The target is an HhH-GPD domain-containing protein from Bacteroidales, and the binder is a 63-residue helical miniprotein. The chosen site poses a mixed chemical problem. Greasy side chains sit among arginines and aspartates, and loops expose backbone groups that can hydrogen-bond. A binder has to cover the grease, answer the charges and satisfy the backbone, all with a few helical turns.

Target sequence: MREVMVQYLQHRLLKWFDENHRIFPWREDQATKYQQIVSEILLQRTKAETVAKYYDTFFSKFPDWNALANASLEELEEIMKPLGLYHHRARRLYKLGEDIRRRGGRIPGDENELRDSGFIGLYVTNAFELFILKNRKPLLDVNMSRLLKRYFKPGDFIDVRHDKEIQELANDIIEVRRCKELNWAILDYAALVCKVRNPLCGKCVLNKYCRYYELFQGDVTEKPE

Starting binder: MSEEEKELKKIVKELKKETSAQGLYDAIWELAEFIQYTDDPELSKKAYKALKEFNEKIKKLAK

Predicted starting complex, target first:
């Protein structure tokens, strides 16, 4: 049963993604590896649409790893102020720049170097592995966790960094040829359909096997008011 | 009181009002979102404490 549910999710979301995906500059062919990874760091605390609005401003100021490595903490705090919750992220970017400077401008080339680097946290390291090292890793955050838990087994929430079950499930799901697209499909679907409040279950392409939908049989979508 | 602390108190107050299984399953994701996005370690502790209490309610509803 689980394998049937996984294959159904993979197929339906990739088909949906081909017609309905969100468009972001960090997903485009011209985005550098630098732009991709720094965008993922910004995305941890900021909605994707806001990062997209701010994208050109940030990368005009800090166009590459050398620019980031030479940035002061004060410069990073100032540029990130419009994104909100910027103190922690600015400090992380500053420490990342120090690591790159210490390495002579070279980013990590494998998992061991990544582990010892300024790229820290489950999400950021998975993004680095996915986009830079070309390893199949899930972009697992609260949004992906919400969709997956609702679909497979509604229950308690555990911080994704400590939830081995959700980590293993996510790893299994994205183990496909179109790994990057499936990651984006799940995140886009969580943002547009499987919302925190009032999920649009009536039009959800996953409702046939969705345990949340089965449990509530509720039309929490598009209330008939 | 900080704006983040006011938001946490609002989320917890709304969660305590939930009387339905569906309401609890949906509302706990607001708390999960807060936990993901807070930088304040004391608010994080308060949020995790609340999460534990509501997770126990969720577990009693699950079969």

Everything below is computed: a model's predicted structure and its view of the interface, not a laboratory test, decide whether a swap counts as better or worse. Each round tries its swaps on the incumbent, the best design so far, and the incumbent changes only when a round beats it.

The first round pairs D26S with I58A. In the event of these swaps, affinity for the target will probably stay put, so the starting design remains the incumbent. Asp26, on the binder's second helix, forms a salt bridge with the target's Arg150 and a hydrogen bond with its Tyr212. Ser26 gives up both and hydrogen-bonds to the backbone of the target's Val196. Residue 58, on the third helix, has no lasting contact with either side chain. The new backbone bond may offset what Asp26 gave.

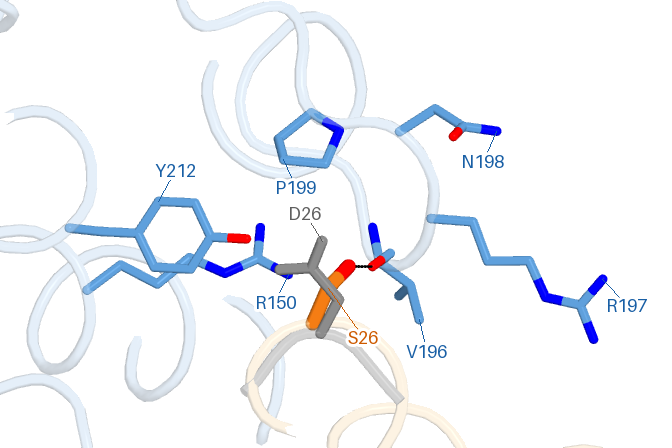
Close-up of D26S, with the old side chain gray, the new one orange and the target's residues blue, including Arg150, Val196 and Tyr212. The close-ups each come from a single predicted structure, whose polar contacts are dashed; the text counts only contacts that most of the models share.

The next round pairs I28G with A32S, both on the second helix. The pair appears strongly beneficial to predicted binding, and both swaps are carried forward. Ile28 has no lasting target contact, and Gly28 only grazes the target's Phe157. Ala32 rests against Phe157, whereas Ser32 sits against the target's Val142 and hydrogen-bonds to the backbone of Ile158. Elsewhere, the binder's Lys59 loses its salt bridge with the target's Asp156. Serine probably helps by being small and polar enough to serve that backbone, though the round doesn't separate it from I28G.

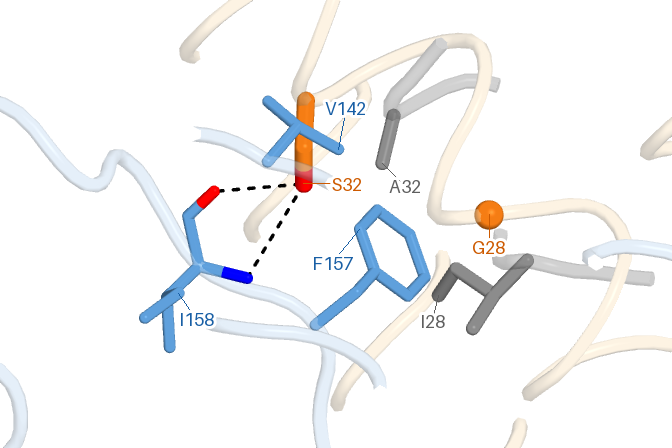
Close-up of I28G and A32S beside the target's Val142, Phe157 and Ile158.

Now come A27E, S32L and Q36D, all on the second helix. Per the model, the trio probably lowers affinity for the target by a large margin, and the incumbent stands. Glu27, like Ala27, only skims the target. Leu32 gains contact with the target's Phe157 and Ile158 but loses the backbone hydrogen bond. Gln36 lies against the target's Asp141, Val142 and Arg161 and bonds to the backbone of Val142; Asp36 keeps only a fleeting touch. The binder also shifts, and its Glu7 and Glu18 lose their salt bridges with the target's Arg45 and Arg197. Asp36 is probably too short to replace glutamine's contacts, but the shift blurs any verdict on a single swap.

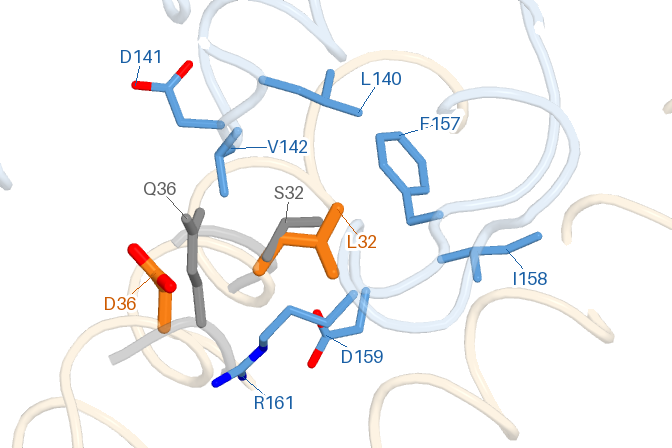
Close-up of S32L and Q36D, near the target's Asp141, Val142, Phe157, Ile158 and Arg161.

Q36Y and N55D follow, on the second and third helices. On the matter of this pair, predicted binding suffers badly, and neither swap is kept. Tyr36 still lies against the target's Asp141 and Val142 but misses Arg161 and loses the bond to the backbone of Val142. Asn55 rests against the target's Asp156 and Phe157 and hydrogen-bonds to the backbone of Phe157. Asp55 keeps that bond but brings its negative charge close to Asp156. Repulsion between the like charges is a likely cost, though Q36Y is not cleared by this round.

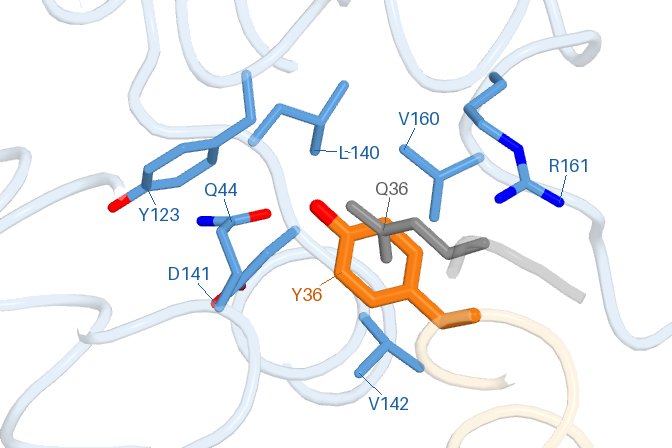
Close-up of Q36Y beside the target's Asp141, Val142 and Arg161.

The following round puts large aromatics on the second helix with Q22W and D26F. The modeled complex suggests that the pair, versus the incumbent, greatly loosens binding to the target, so the incumbent stays. Trp22 still covers the target's Tyr212 and Phe216 but loses Gln22's hydrogen bond to Tyr212. Phe26 drops the polar links to Arg150 and Tyr212 and lies against Val196, Arg197, Asn198 and Pro199 instead. Two bulky, greasy side chains probably cannot repay the polar bonds they replace, though D26S broke the same Asp26 links at no predicted cost.

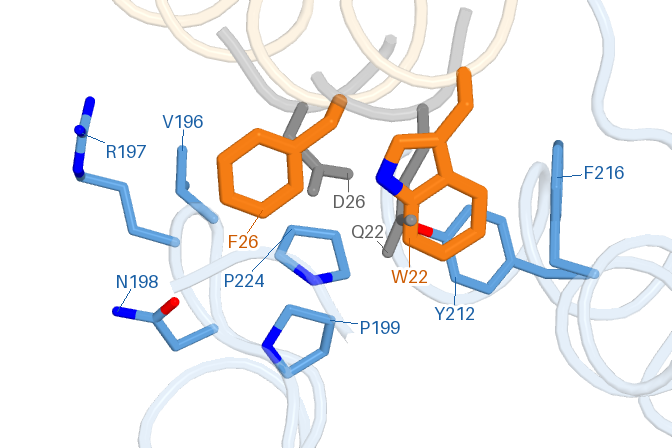
Close-up of Q22W and D26F, with the target's Val196, Arg197, Pro199, Tyr212 and Phe216.

Next, Q36Y returns, this time with S44Y and L51M on the third helix. Swap in all three and the binder ends up, by prediction, a plainly stronger binder. They join I28G and A32S in the new incumbent. Tyr36 now bonds to the backbone of the target's Leu140 and spreads over Asp141, Val142, Val160 and Arg161. Ser44 barely meets the target, while Tyr44 hydrogen-bonds with its Asp159 and His162. Met51 covers the same Phe157, Ile158 and Asp159 as Leu51 did. The gain probably owes something to tyrosine being both broad and polar, but the three swaps are not tested apart.

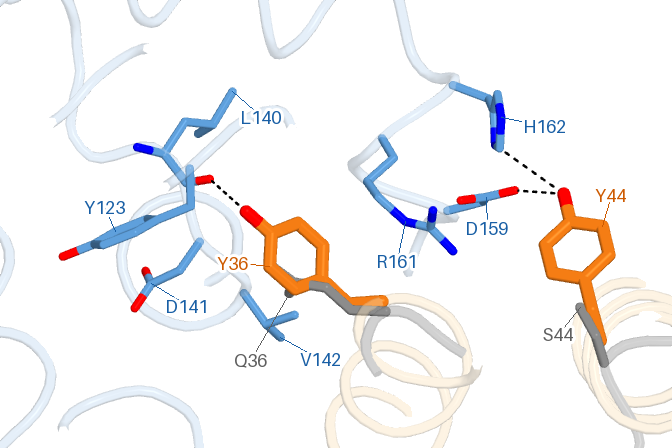
Close-up of Q36Y and S44Y near the target's Leu140, Val142, Asp159, Arg161 and His162.

Q22K now arrives together with a second try of N55D. In the event of this pair, affinity for the target will probably decrease sharply, and the incumbent stands. Lys22 reaches more of the target than Gln22, adding Asp219 and Val220, but loses the hydrogen bond to Tyr212. Asp55 again keeps its bond to the backbone of Phe157 and again sits near the like-charged Asp156. That repulsion is once more a plausible cost, since N55D is common to two poor rounds with different partners.

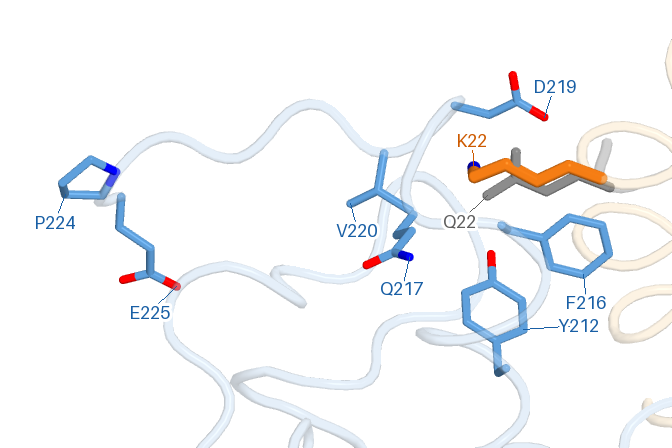
Close-up of Q22K, with the target's Tyr212, Phe216, Asp219 and Val220.

Q22F, M51K and N55K are tried together. The trio appears highly detrimental to predicted binding and is dropped. Phe22 covers the target's Tyr212 and Phe216 without the hydrogen bond. Lys51 stays on Phe157 and Ile158 but leaves Asp159. Lys55 gains a salt bridge with the target's Asp156, yet gives up the bond to the backbone of Phe157. A charged Lys51 is probably a poor match for two greasy neighbors, although the round cannot assign the loss to one swap.

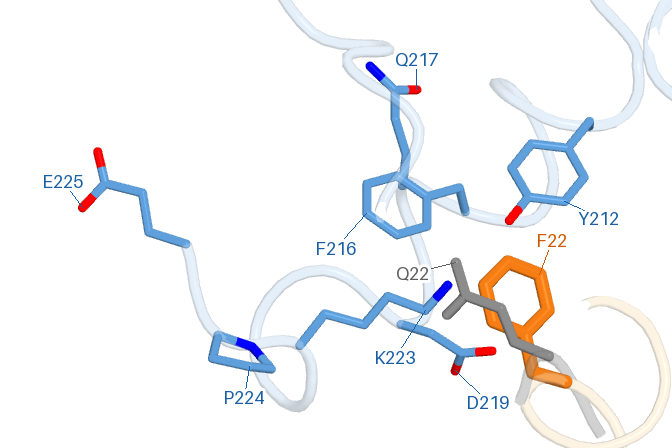
Close-up of Q22F beside the target's Tyr212, Phe216 and Asp219.

A27E is back, now beside I35L. Per the model, the pair probably does not alter affinity for the target, so the incumbent keeps its place. Glu27 forms a salt bridge with the target's Arg197, but the binder's Glu18 loses its own salt bridge with that same arginine. Leu35 repeats what Ile35 did, resting against the target's Asp159 while its backbone bonds to Arg161. One charge pair probably just stands in for another.

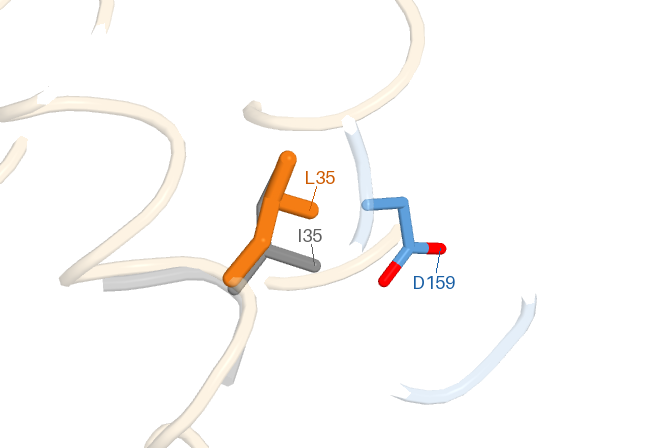
Close-up of I35L beside the target's Asp159.

The next pair is E3N, on the first helix, and E33M, on the second. On the matter of these swaps, predicted binding suffers heavily, and both are set aside. Residue 3 has no lasting target contact before or after. Glu33 forms a salt bridge with the target's Arg45 and rests against Val142; Met33 keeps only Val142. Methionine carries no charge to pair with the arginine, which is the likeliest reason here.

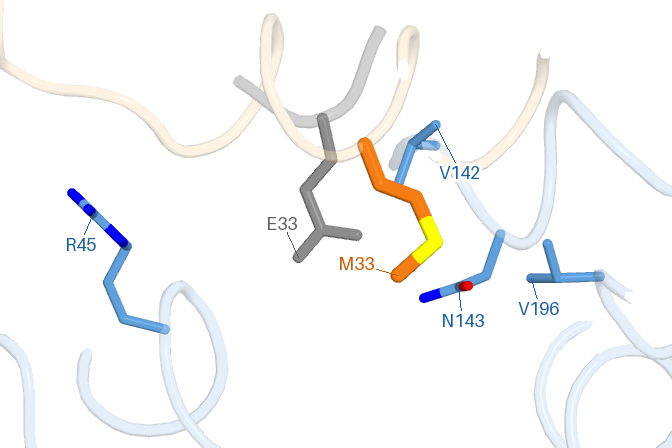
Close-up of E33M, with the target's Arg45 and Val142.

E7M on the first helix is then joined by N55F on the third. The modeled complex suggests that the two swaps, versus the incumbent, loosen binding to the target considerably, and the incumbent stays. Glu7 forms a salt bridge with the target's Arg45, while Met7 merely skims it. Phe55 touches Asp156, Phe157 and Ile158 but has lost Asn55's bond to the backbone of Phe157. Each swap trades a polar link for greasy surface, probably a poor exchange, and their shares can't be split.

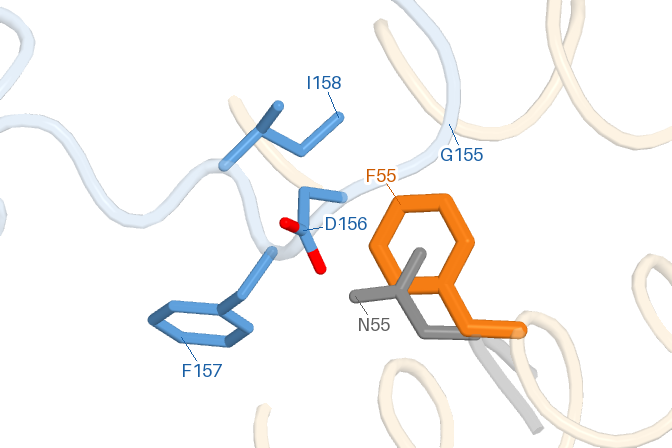
Close-up of N55F beside the target's Asp156, Phe157 and Ile158.

S32L is tried again, now with Y36E. Swap in both and the binder ends up, by prediction, a much weaker binder, so neither is kept. Leu32 covers the target's Val142, Phe157 and Ile158 but loses Ser32's bond to the backbone of Ile158. Glu36 finds a bond to the backbone of Val142, yet no longer meets Leu140, Val160 or Arg161. Glutamate lacks the broad aromatic face of tyrosine, which probably accounts for some of the loss.

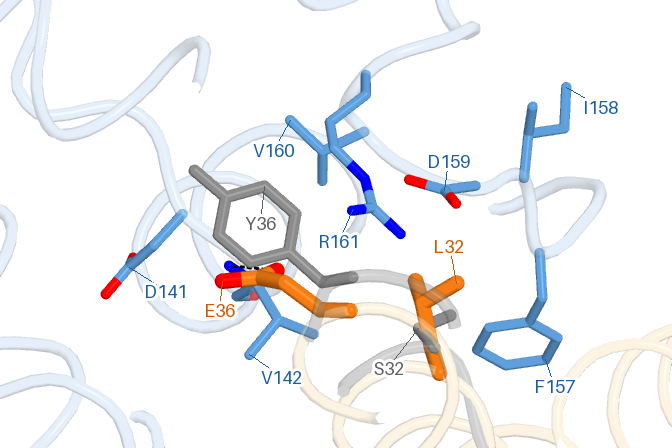
Close-up of S32L and Y36E near the target's Asp141, Val142, Phe157, Ile158 and Arg161.

E7T and L31S come next, on the first and second helices. In the event of this pair, affinity for the target will probably decrease by a wide margin, and the incumbent holds. Glu7's salt bridge with the target's Arg45 disappears, as Thr7 finds no lasting contact. Leu31 rests against the target's Phe157, and Ser31 touches nothing steadily. Threonine is uncharged and serine is small and polar, so both probably leave their old partners unanswered.

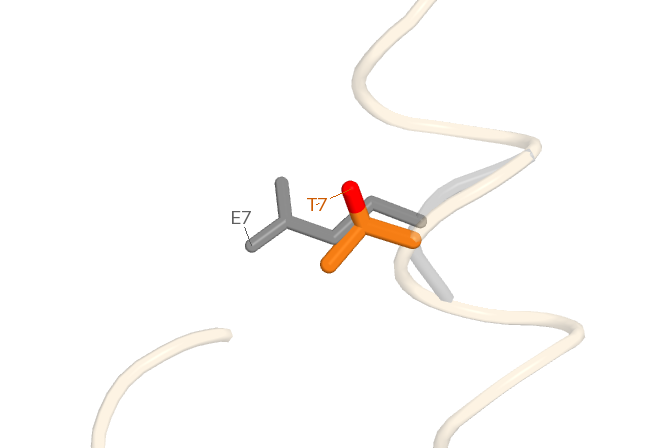
Close-up of E7T, with the old binder laid onto the new pose and no target residue close enough to be drawn.

Two third-helix swaps follow, N55L and I58Y. The pair appears strongly detrimental to predicted binding, and the incumbent is unchanged. Leu55 touches the target's Ile158 but loses Asp156, Phe157 and the bond to the latter's backbone. Ile58 now rests against Phe157 in the incumbent, whereas Tyr58 lies against Gly155. Leucine has no polar group to replace asparagine's bond, a probable part of the cost.

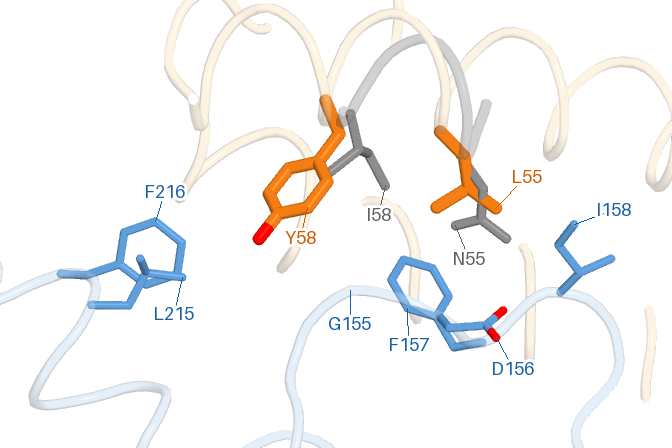
Close-up of N55L and I58Y, with the target's Gly155, Asp156, Phe157 and Ile158.

D26N is paired with M51L, which restores the starting leucine. Per the model, the pair probably lowers affinity for the target by a large step, so Asp26 and Met51 stay. Asn26 keeps the hydrogen bond to the target's Tyr212 but loses the salt bridge with Arg150. Leu51 holds on to Phe157 and Ile158 and drops Asp159. These modest changes do not readily explain so large a loss, especially as D26S cost nothing earlier.

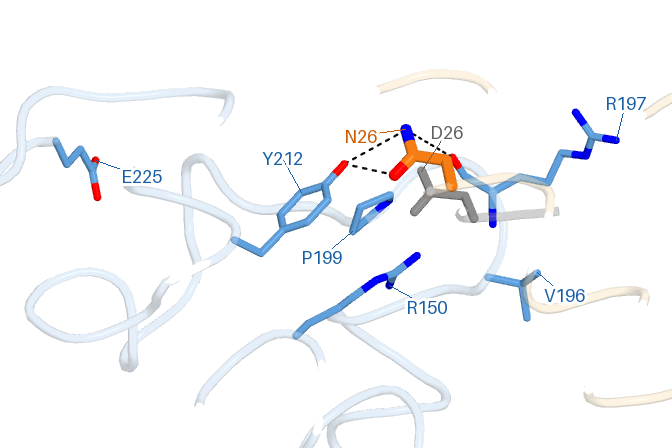
Close-up of D26N beside the target's Arg150 and Tyr212.

E18Y, in the loop after the first helix, is tested with F54Y on the third. On the matter of this pair, predicted binding is unaffected, and the incumbent stays. Glu18 has a salt bridge with the target's Arg197; Tyr18 has a hydrogen bond to it instead. Tyr54 rests against Phe157 just as Phe54 did. Both swaps keep their main partner, which probably explains the even result.

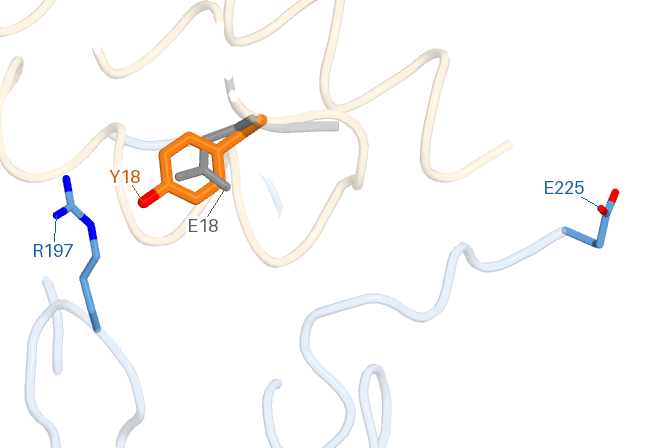
Close-up of E18Y, with the target's Arg197 and Glu225.

S20I, Y25F and I58R make up another round. The modeled complex suggests that the trio, versus the incumbent, loosens binding to the target severely, and none is kept. Residue 20, in a loop, has no lasting contact either way. Tyr25 covers the target's Arg150, Pro154, Gly155, Asp156 and Tyr212; Phe25 keeps only Pro154 and Tyr212 and adds Phe216. Arg58 gains a salt bridge with Asp156 and a bond to the backbone of Gly155, but leaves Phe157. The new charge pair evidently doesn't make up for the rest, perhaps because greasy contact with Phe157 is lost.

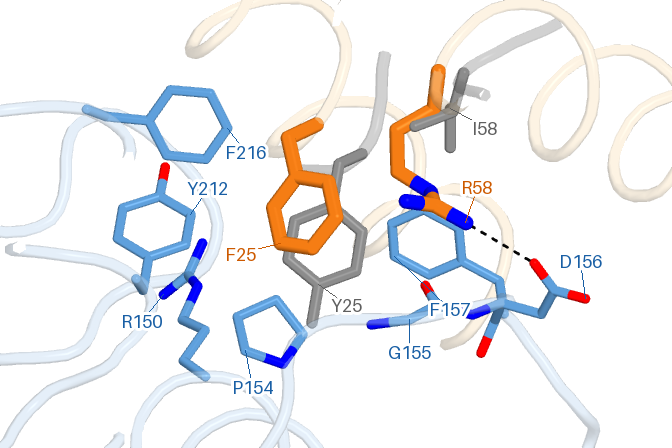
Close-up of Y25F and I58R near the target's Arg150, Pro154, Gly155, Asp156 and Phe157.

The rounds end with the incumbent carrying I28G, A32S, Q36Y, S44Y and L51M, which is predicted to bind far better than the starting design.

Best design: MSEEEKELKKIVKELKKETSAQGLYDAGWELSEFIYYTDDPELYKKAYKAMKEFNEKIKKLAK

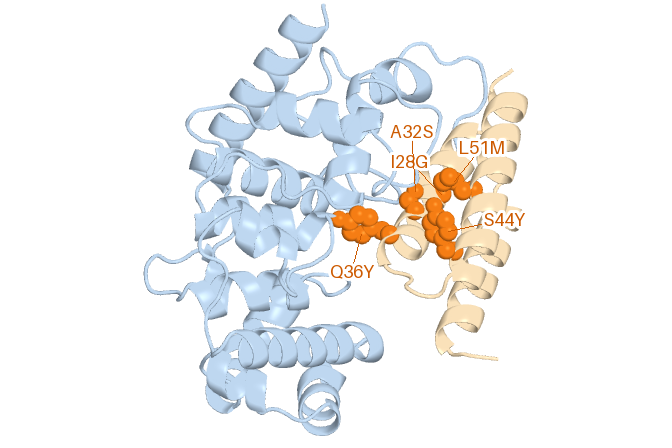
The whole complex, with the target pale blue, the binder pale orange and the side chains that differ from the start shown as orange spheres.

What does this target want from a binder? The predictions favor a second helix that mixes grease with polar groups. Trp29 and Leu31 cover the target's Phe157, and Tyr25 spans the region from Arg150 to Tyr212. At position 32, a small polar serine is favored over leucine, which appears only in losing rounds. At 36, tyrosine does well beside Tyr44 and Met51, while the acidic replacements fall in losing rounds. Gln22 is best left alone: tryptophan, lysine and phenylalanine all lose its bond to Tyr212, though always in company.

On the third helix, Asn55 looks exacting. Aspartate, lysine, phenylalanine and leucine all sit in losing rounds, so a neutral polar side chain is the safer choice. Around it, Met51, Phe54 and Ile58 offer grease to Phe157, and Tyr44 reaches Asp159 and His162.

The target's arginines call for acids: Glu7 and Glu33 for Arg45, Glu18 and Glu30 for Arg197. Arg197 seems more forgiving, since tyrosine at 18 is tolerated. Asp26 remains unsettled, because serine costs nothing in the starting design while asparagine and phenylalanine appear in losing rounds. What the predictions advise against is extra grease where a backbone bond is at stake, negative charge beside Asp156, and uncharged side chains opposite Arg45. Most swaps travel in groups, so these are leanings to test one at a time, not rules.